Student: The target is a carboxypeptidase regulatory-like domain-containing protein from Paraburkholderia.

Target sequence: MPAAAQNLQTAAPQAPSRPPANPASPQEMLYYVCGSRGLDTHVTSPDPQHPFNLGVSFVSASTGAPLNEVSVKVRRHGRVLMDFVAAGPYCLFSVPEADYRVEGTYRGEMKFEIVQTGNMNAQIKW

Starting binder: MSEEYKVEIAIIRVDEDGTVTVVFRKTFRMEEEEEVPVTEYVTLGGRRYNFTITVRPRSPEDAQ

The two are predicted to dock like this:
């Protein structure tokens, strides 16, 4: 923990990607965690509305094998909320309660599932 | 040497107008039986939001 915690502090957001000095807009903070094996996560924050509440894995339909290098988009009402390449076949999300369209593209083939929050075990299969 | 337990964590801010910003992303490796606390903070409109995500491997009997 000591070295990892210090590294995380040194990554603190002096980065120039932040918005202008006075953003008044309402904002939501969403989270994902993806890994090469199944995970448990806890989030400690001043906002208790950040449970991990949606889980998706990427598997071969024929063998059940987990699949890597899946490009992921998470959508709500057509809007893309997340767009990333999964670091592993098992992803957890912390998102507002809703149904989400989770799109995976594996080797150029896109498939999707509509996943309701609370479902921790959804799969997209190729 | 088996594949390491690789994890990526990200924080995404969504503004009311639909603008989506990745405000934090980190990839790291874990060992079995390790809990890894990842502490980060984000400054928005002069307020600091703190969080800690603790990640640990799910037990083998719970994995698919």
């Amino acid at each position: 923990m000591p070295a990892a915690a210090q590294n995380l502090q040194t990554a603190a957001p002096q980065a120039p990607s932040r918005p202008p000095a006075n953003p008044a807009s309402p904002q939501e903070m969403l989270y994902y965690v993806c890994g090469s094996r199944g995970l448990d996560t806890h989030v400690t924050s001043p906002d208790p509305q950040h449970p991990f509440n949606l889980g998706v894995s990427f598997v071969s339909a024929s063998t059940g094998a987990p699949l890597n290098e899946v490009s992921v988009k998470v959508r709500r009402h057509g809007r893309v909320l997340m767009d990333f390449v999964a670091a592993g076949p098992y992803c957890l999300f912390s998102v507002p309660e809703a149904d989400y369209r989770v799109e995976g593209t594996y080797r150029g083939e896109m498939k999707f599932e509509i996943v309701q929050t609370g479902n921790m075990n959804a799969q997209i299969k190729w | 040497m088996s594949e390491e337990y690789k994890v990526e964590i990200a924080i995404i801010r969504v503004d009311e107008d639909g603008t989506v910003t990745v405000v934090f992303r980190k990839t790291f490796r874990m060992e079995e039986e390790e809990e890894v606390p990842v502490t980060e903070y984000v400054t928005l409109g002069g307020r600091r939001y703190n969080f800690t995500i603790t990640v640990r491997p799910r037990s083998p009997e719970d994995a698919q």

Tutor: Every structure and outcome here comes from computational prediction rather than measurement.

Student: What does Glu8Leu + Ile11Met + Leu44Met do to the binder?

Tutor: The modelled interface holds steady, so the start remains the working design. Leu8 cannot form glutamate's hydrogen bond to target Tyr32, but still rests against it and pairs with the backbone of target Cys34. Met11 gains contact with target Met29, while Met44 leaves target Gln27.

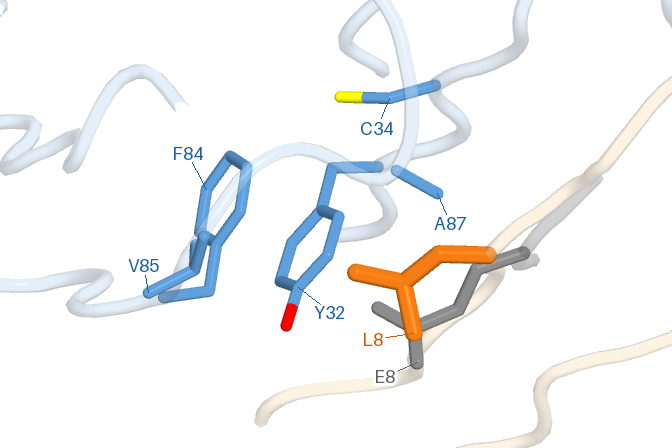
Glu8Leu near target Tyr32 and Cys34, with the old side chain gray, the new one orange and target residues blue. Each close-up shows one of several predicted models, with close polar atoms joined by dashes; the text follows the consensus of the predictions, so the two can differ.

Student: And Asn50Met + Ile53Leu + Arg58Gln?

Tutor: There is little difference, and nothing is kept. Leu53 switches from target Phe52 to Thr41, and position 50 stays peripheral. Neutral Gln58 loses the salt bridge to target Asp40 and hydrogen bonds to target Gly38 and Leu39, which suggests the arginine is dispensable.

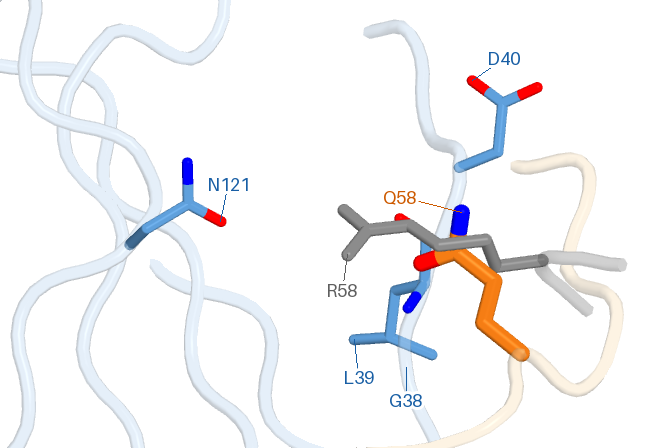
Arg58Gln beside target Gly38, Leu39 and Asp40.

Student: How about Ala10Ile + Thr39Trp + Val55Asn?

Tutor: The modelled interface deteriorates sharply, leaving no reliable binding arrangement to inspect. In the working design, Ala10 lies against target Tyr32 and Val55 against target Leu39, while binder Thr39 has no stable contact. Crowding at 10 or polarity at 55 could be responsible.

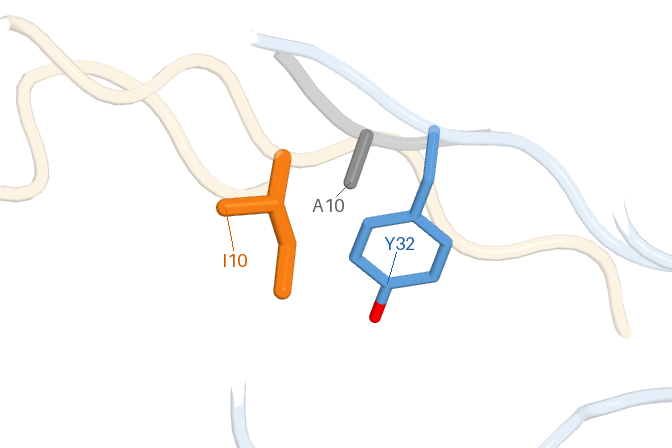
Ala10Ile with target Tyr32.

Student: What happens with Ala10Glu + Arg13Asn + Val14Arg + Thr43Ile?

Tutor: This candidate also fares far worse. Arg14 loses valine's contact with target Leu30 and brings positive charge near target Arg79, a plausible repulsion. Glu10 adds a hydrogen bond to target Tyr32, and Asn13 trades packing against target Gln27 and Met29 for a hydrogen bond to Gln27. Binder position 43 remains unengaged.

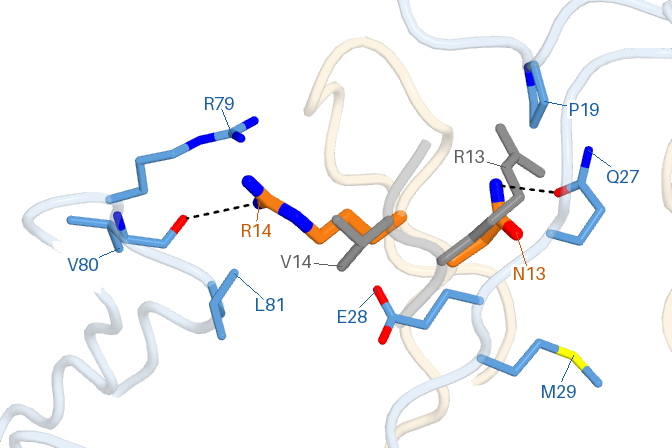
Val14Arg and Arg13Asn near target Gln27, Met29, Arg79 and Leu81.

Student: And Glu16Ile + Phe24Leu + Tyr41Ala + Ile53Glu?

Tutor: The deterioration is large. Position 53, on the binder's fourth strand, leaves target Phe52 for Val43, and a charge probably suits those hydrophobic neighbours poorly. Ile16 picks up target Pro26. Binder positions 24 and 41 lack stable target contacts, though shrinking them might disturb the fold.

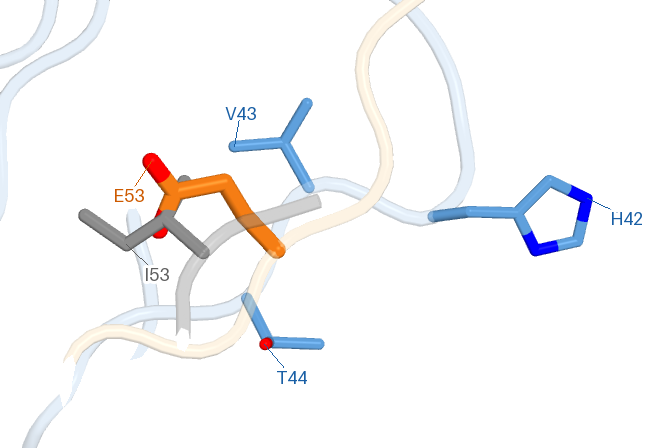
Ile53Glu near target His42, Val43 and Thr44, with the old binder overlaid on the new pose.

Student: What about Ala10Gln + Thr54Leu + Gln64His?

Tutor: Again the modelled interface deteriorates badly, and the contacts hardly explain it. Gln10 adds a hydrogen bond to target Tyr32, Leu54 keeps its backbone pairing with target His42, and His64 stays unengaged. Every larger residue at 10 has accompanied a steep decline, hinting that alanine fits best, though none appears alone.

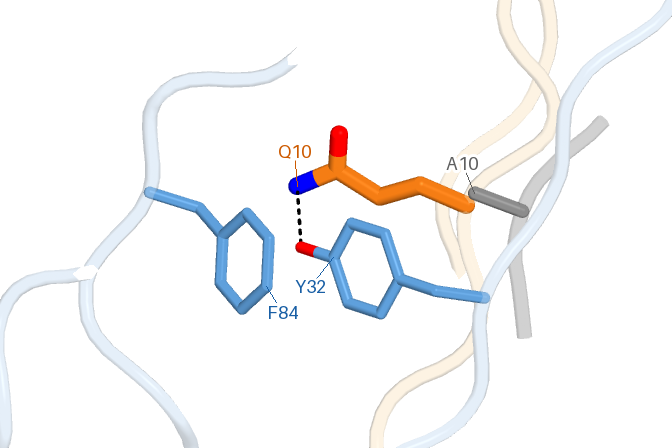
Ala10Gln beside target Tyr32 and Phe84.

Student: How does Glu16Leu + Val38Met + Leu44Ile + Gln64Met compare?

Tutor: It comes out about level, and the working design stays. Leu16 grazes target Pro26 instead of Arg79, and Ile44 keeps target Met29 but loses Gln27. Neither new methionine settles against the target.

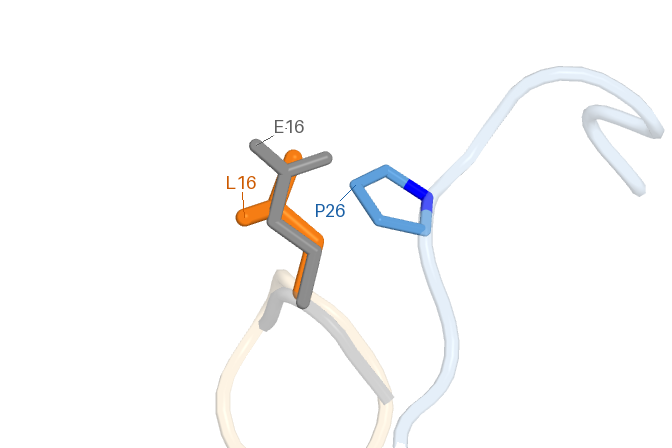
Glu16Leu near target Pro26.

Student: And Lys6Ala + Ile9Pro + Ser59Thr?

Tutor: The modelled interface deteriorates severely, with no trustworthy placement of the binder. Ile9 normally touches target Val33, within the strand where Lys6 pairs with target Ser36; Ser59 has no stable contact. Proline lacks a backbone NH and distorts strands, making it the likeliest cause.

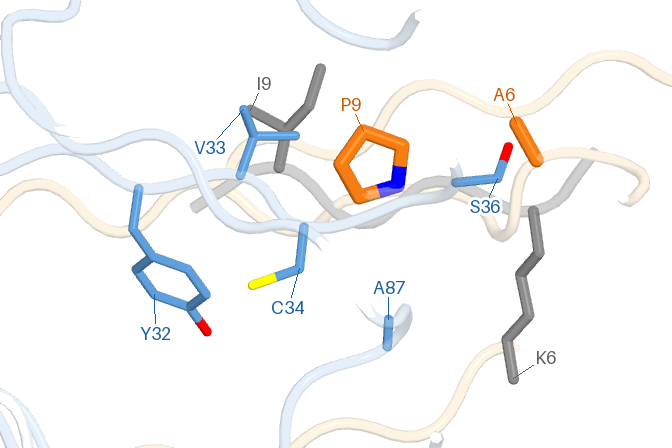
Lys6Ala and Ile9Pro with target Val33, Cys34 and Ser36.

Student: What comes of Ile12Asn + Glu16Leu + Thr54Leu?

Tutor: A plain deterioration. Asn12 hydrogen-bonds to the backbone of target Leu81 but gives up isoleucine's packing against target Tyr32 and Met82, so this site seems to prefer hydrophobic bulk. Leu16 finds no stable partner, and Leu54 keeps its backbone pairing.

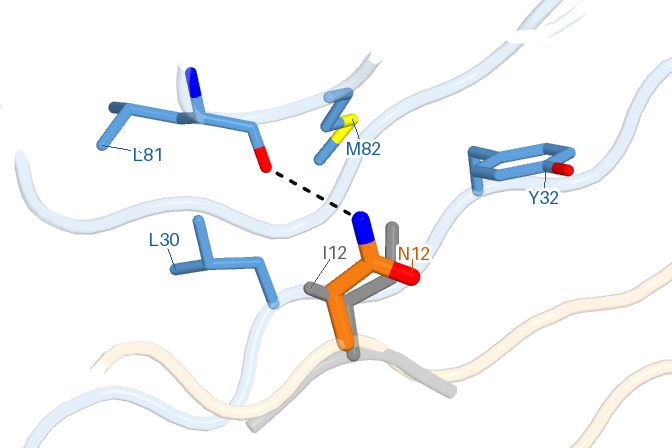
Ile12Asn among target Leu30, Tyr32, Leu81 and Met82.

Student: And Arg25Lys + Pro37Val + Arg56Ala?

Tutor: The modelled interface is essentially unchanged, and these are not adopted. Lys25 loses the hydrogen bond to target Tyr32, and Val37 stays unengaged. Ala56 loses the salt bridge to target Asp40 but retains their backbone bond, so neither arginine looks essential.

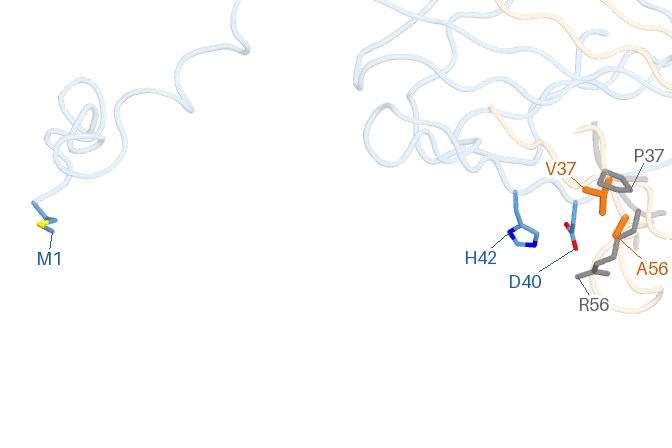
Arg56Ala and Pro37Val with target Asp40 and His42.

Student: What about Arg13Glu + Lys26Gly + Gln64Asn?

Tutor: Here the modelled interface deteriorates. Glu13 keeps target Met29 but loses Gln27, while the other positions lack stable contacts. The charge reversal might be responsible, or glycine might loosen the binder's second strand.

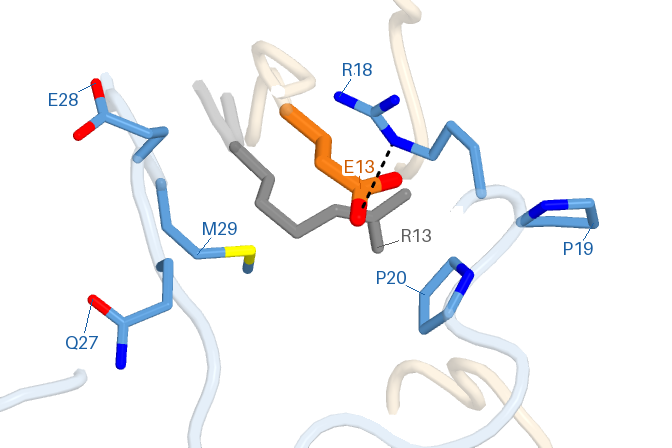
Arg13Glu near target Gln27, Glu28 and Met29.

Student: How does Phe51Val + Val55Ile + Arg58Leu + Pro60Asp fare?

Tutor: The modelled interface improves, and this becomes the working design. The larger Ile55 reaches target Val33 and Thr41 as well as Leu39. Leu58 sacrifices the salt bridge but still lies against target Gly38 and Leu39. Val51 keeps target Tyr31 while losing Ser45, and Asp60 has no stable partner. Fuller hydrophobic packing is a plausible reason, though no change is isolated.

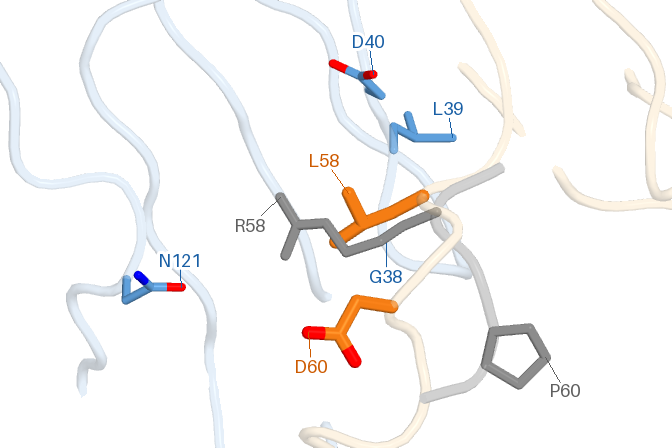
Arg58Leu and Pro60Asp near target Gly38, Leu39 and Asp40.

Student: And Lys6Ala + Glu16Lys + Pro57Val on top of that?

Tutor: It improves again, and all three are carried forward. Val57 rests against target Arg37 and Leu39, where proline made only glancing contact. Nearby, binder Leu58 gains a backbone hydrogen bond and Asp60 a salt bridge to that arginine, perhaps because removing proline lets the segment settle. Ala6 loses target Ala87 but keeps its bonds to Ser36, while Lys16 loses backbone pairing with target Pro26.

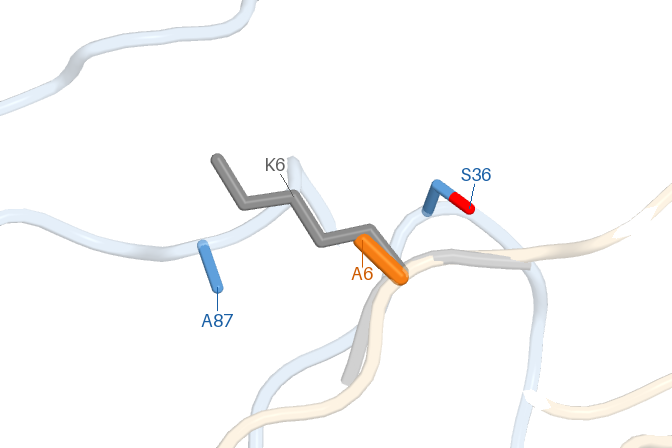
Lys6Ala beside target Ser36 and Ala87, with the old binder overlaid on the new pose.

Student: What does Arg13Lys + Arg25Gln + Ile55Leu + Leu58Ile do?

Tutor: The modelled interface deteriorates greatly. Lys13 loses target Met29, and binder Glu32 loses a salt bridge to target Arg37, although Gln25 hydrogen-bonds to target Tyr32. Leu55 and Ile58 keep their packing partners, but Ile58 drops the backbone bond to target Arg37. Side-chain branching may matter even when hydrophobicity is preserved.

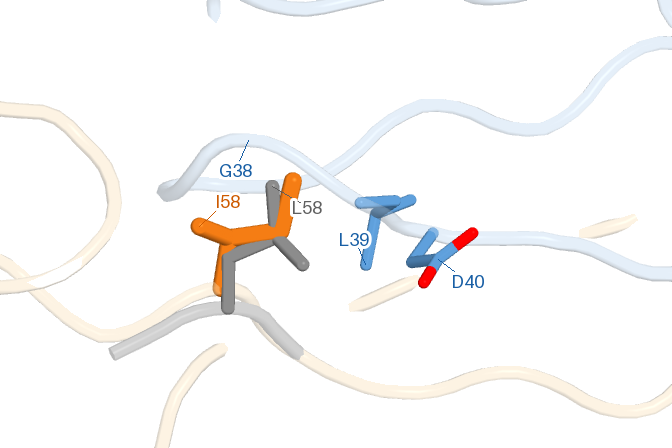
Leu58Ile against target Gly38, Leu39 and Asp40.

Student: And Arg13Asn + Thr19Glu + Ala63Leu?

Tutor: This candidate improves the modelled interface and becomes the working design. The amide of Asn13 hydrogen-bonds to target Gln27, and contact with target Met29 survives. Leu63 newly reaches target Arg37, while Glu19 stays unengaged. Arg13Asn also appeared in a much poorer candidate, whose other changes now look more suspect.

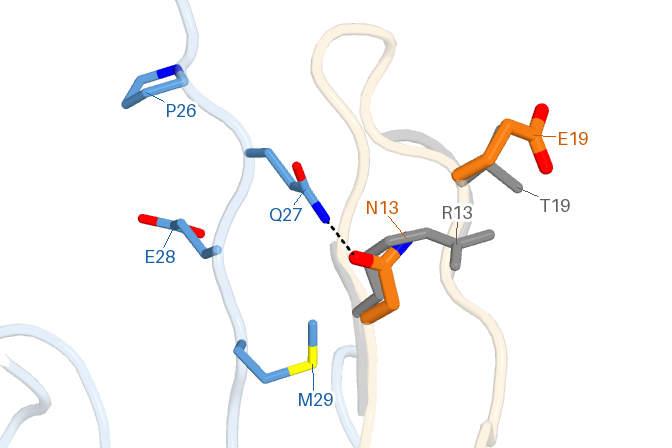
Arg13Asn and Thr19Glu with target Gln27, Glu28 and Met29.

Student: How about Ile9Leu + Leu44Val + Ile53Met?

Tutor: The modelled interface deteriorates, so these are dropped. Met53 keeps target Tyr31 and Val43 but loses Phe52, possibly fitting that hydrophobic patch less well. Leu9 and Val44 retain target Val33 and Gln27 respectively, though binder Asn13 slips off target Met29.

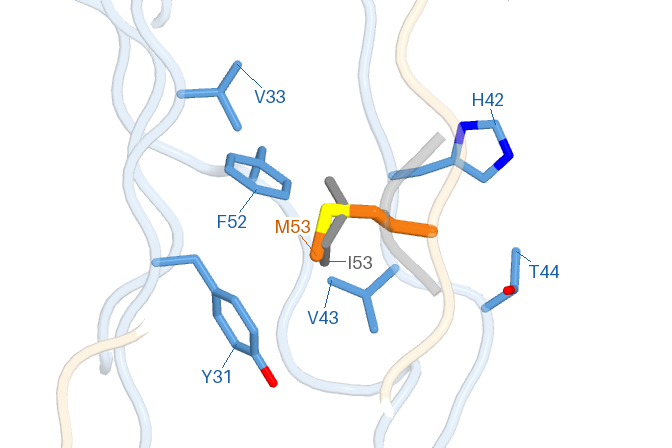
Ile53Met among target Tyr31, Val43 and Phe52.

Student: And Ile9Val + Leu44Val + Asn50Arg + Ile53Thr?

Tutor: That brings a steep deterioration. The smaller, polar Thr53 keeps target Phe52 but loses Tyr31 and Val43. Val9 and Val44 keep their partners, and Arg50 adds a backbone bond to target Ser45, but binder Asn13, Thr43 and Gly45 lose hydrogen bonds to target Gln27. Either set of losses could contribute.

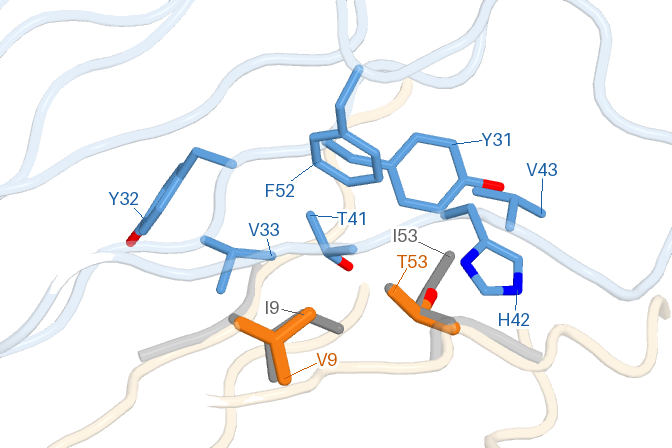
Ile53Thr and Ile9Val near target Tyr31, Val33, Val43 and Phe52, with the old binder overlaid on the new pose.

Student: Which design comes out best overall?

Tutor: The one carrying Lys6Ala + Arg13Asn + Glu16Lys + Thr19Glu + Phe51Val + Val55Ile + Pro57Val + Arg58Leu + Pro60Asp + Ala63Leu. Its interface is confidently predicted and greatly improved over the start.

Final binder: MSEEYAVEIAIINVDKDGEVTVVFRKTFRMEEEEEVPVTEYVTLGGRRYNVTITIRVLSDEDLQ

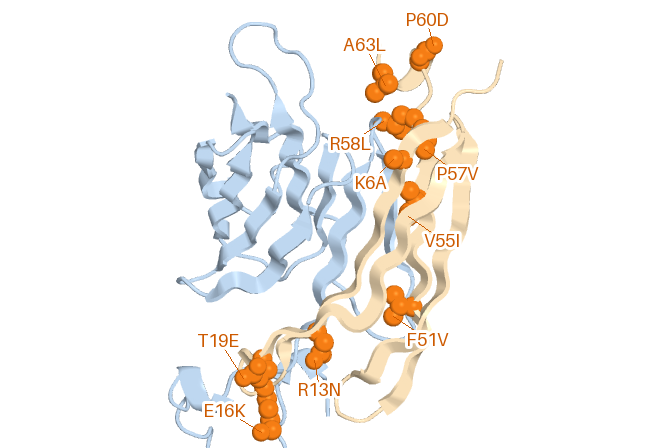
The final complex, with the target pale blue, the binder pale orange and side chains that differ from the start as orange spheres.

Student: So what does this target want from a binder?

Tutor: The predictions favor backbone pairing along two binder strands: positions 6 to 14 against target Ser36 to Glu28, and 52 to 56 against target Thr44 to Asp40. On the first, they favor small Ala10, hydrophobic Ile9, Ile12 and Val14, and Asn13 beside target Gln27. On and around the other, they favor aliphatic Val51, Ile53, Ile55, Val57 and Leu58, covering target Tyr31, Val33, Leu39, Val43 and Phe52. Binder Asp60 and Leu63 offer target Arg37 an opposite charge and a nonpolar surface.

They disfavor proline within the first strand, bulk at binder position 10, and polar or charged residues at 12, 14, 53 and 55. Even swapping isoleucine and leucine deserves caution. Because the changes always come in groups, each single-position preference remains an inference.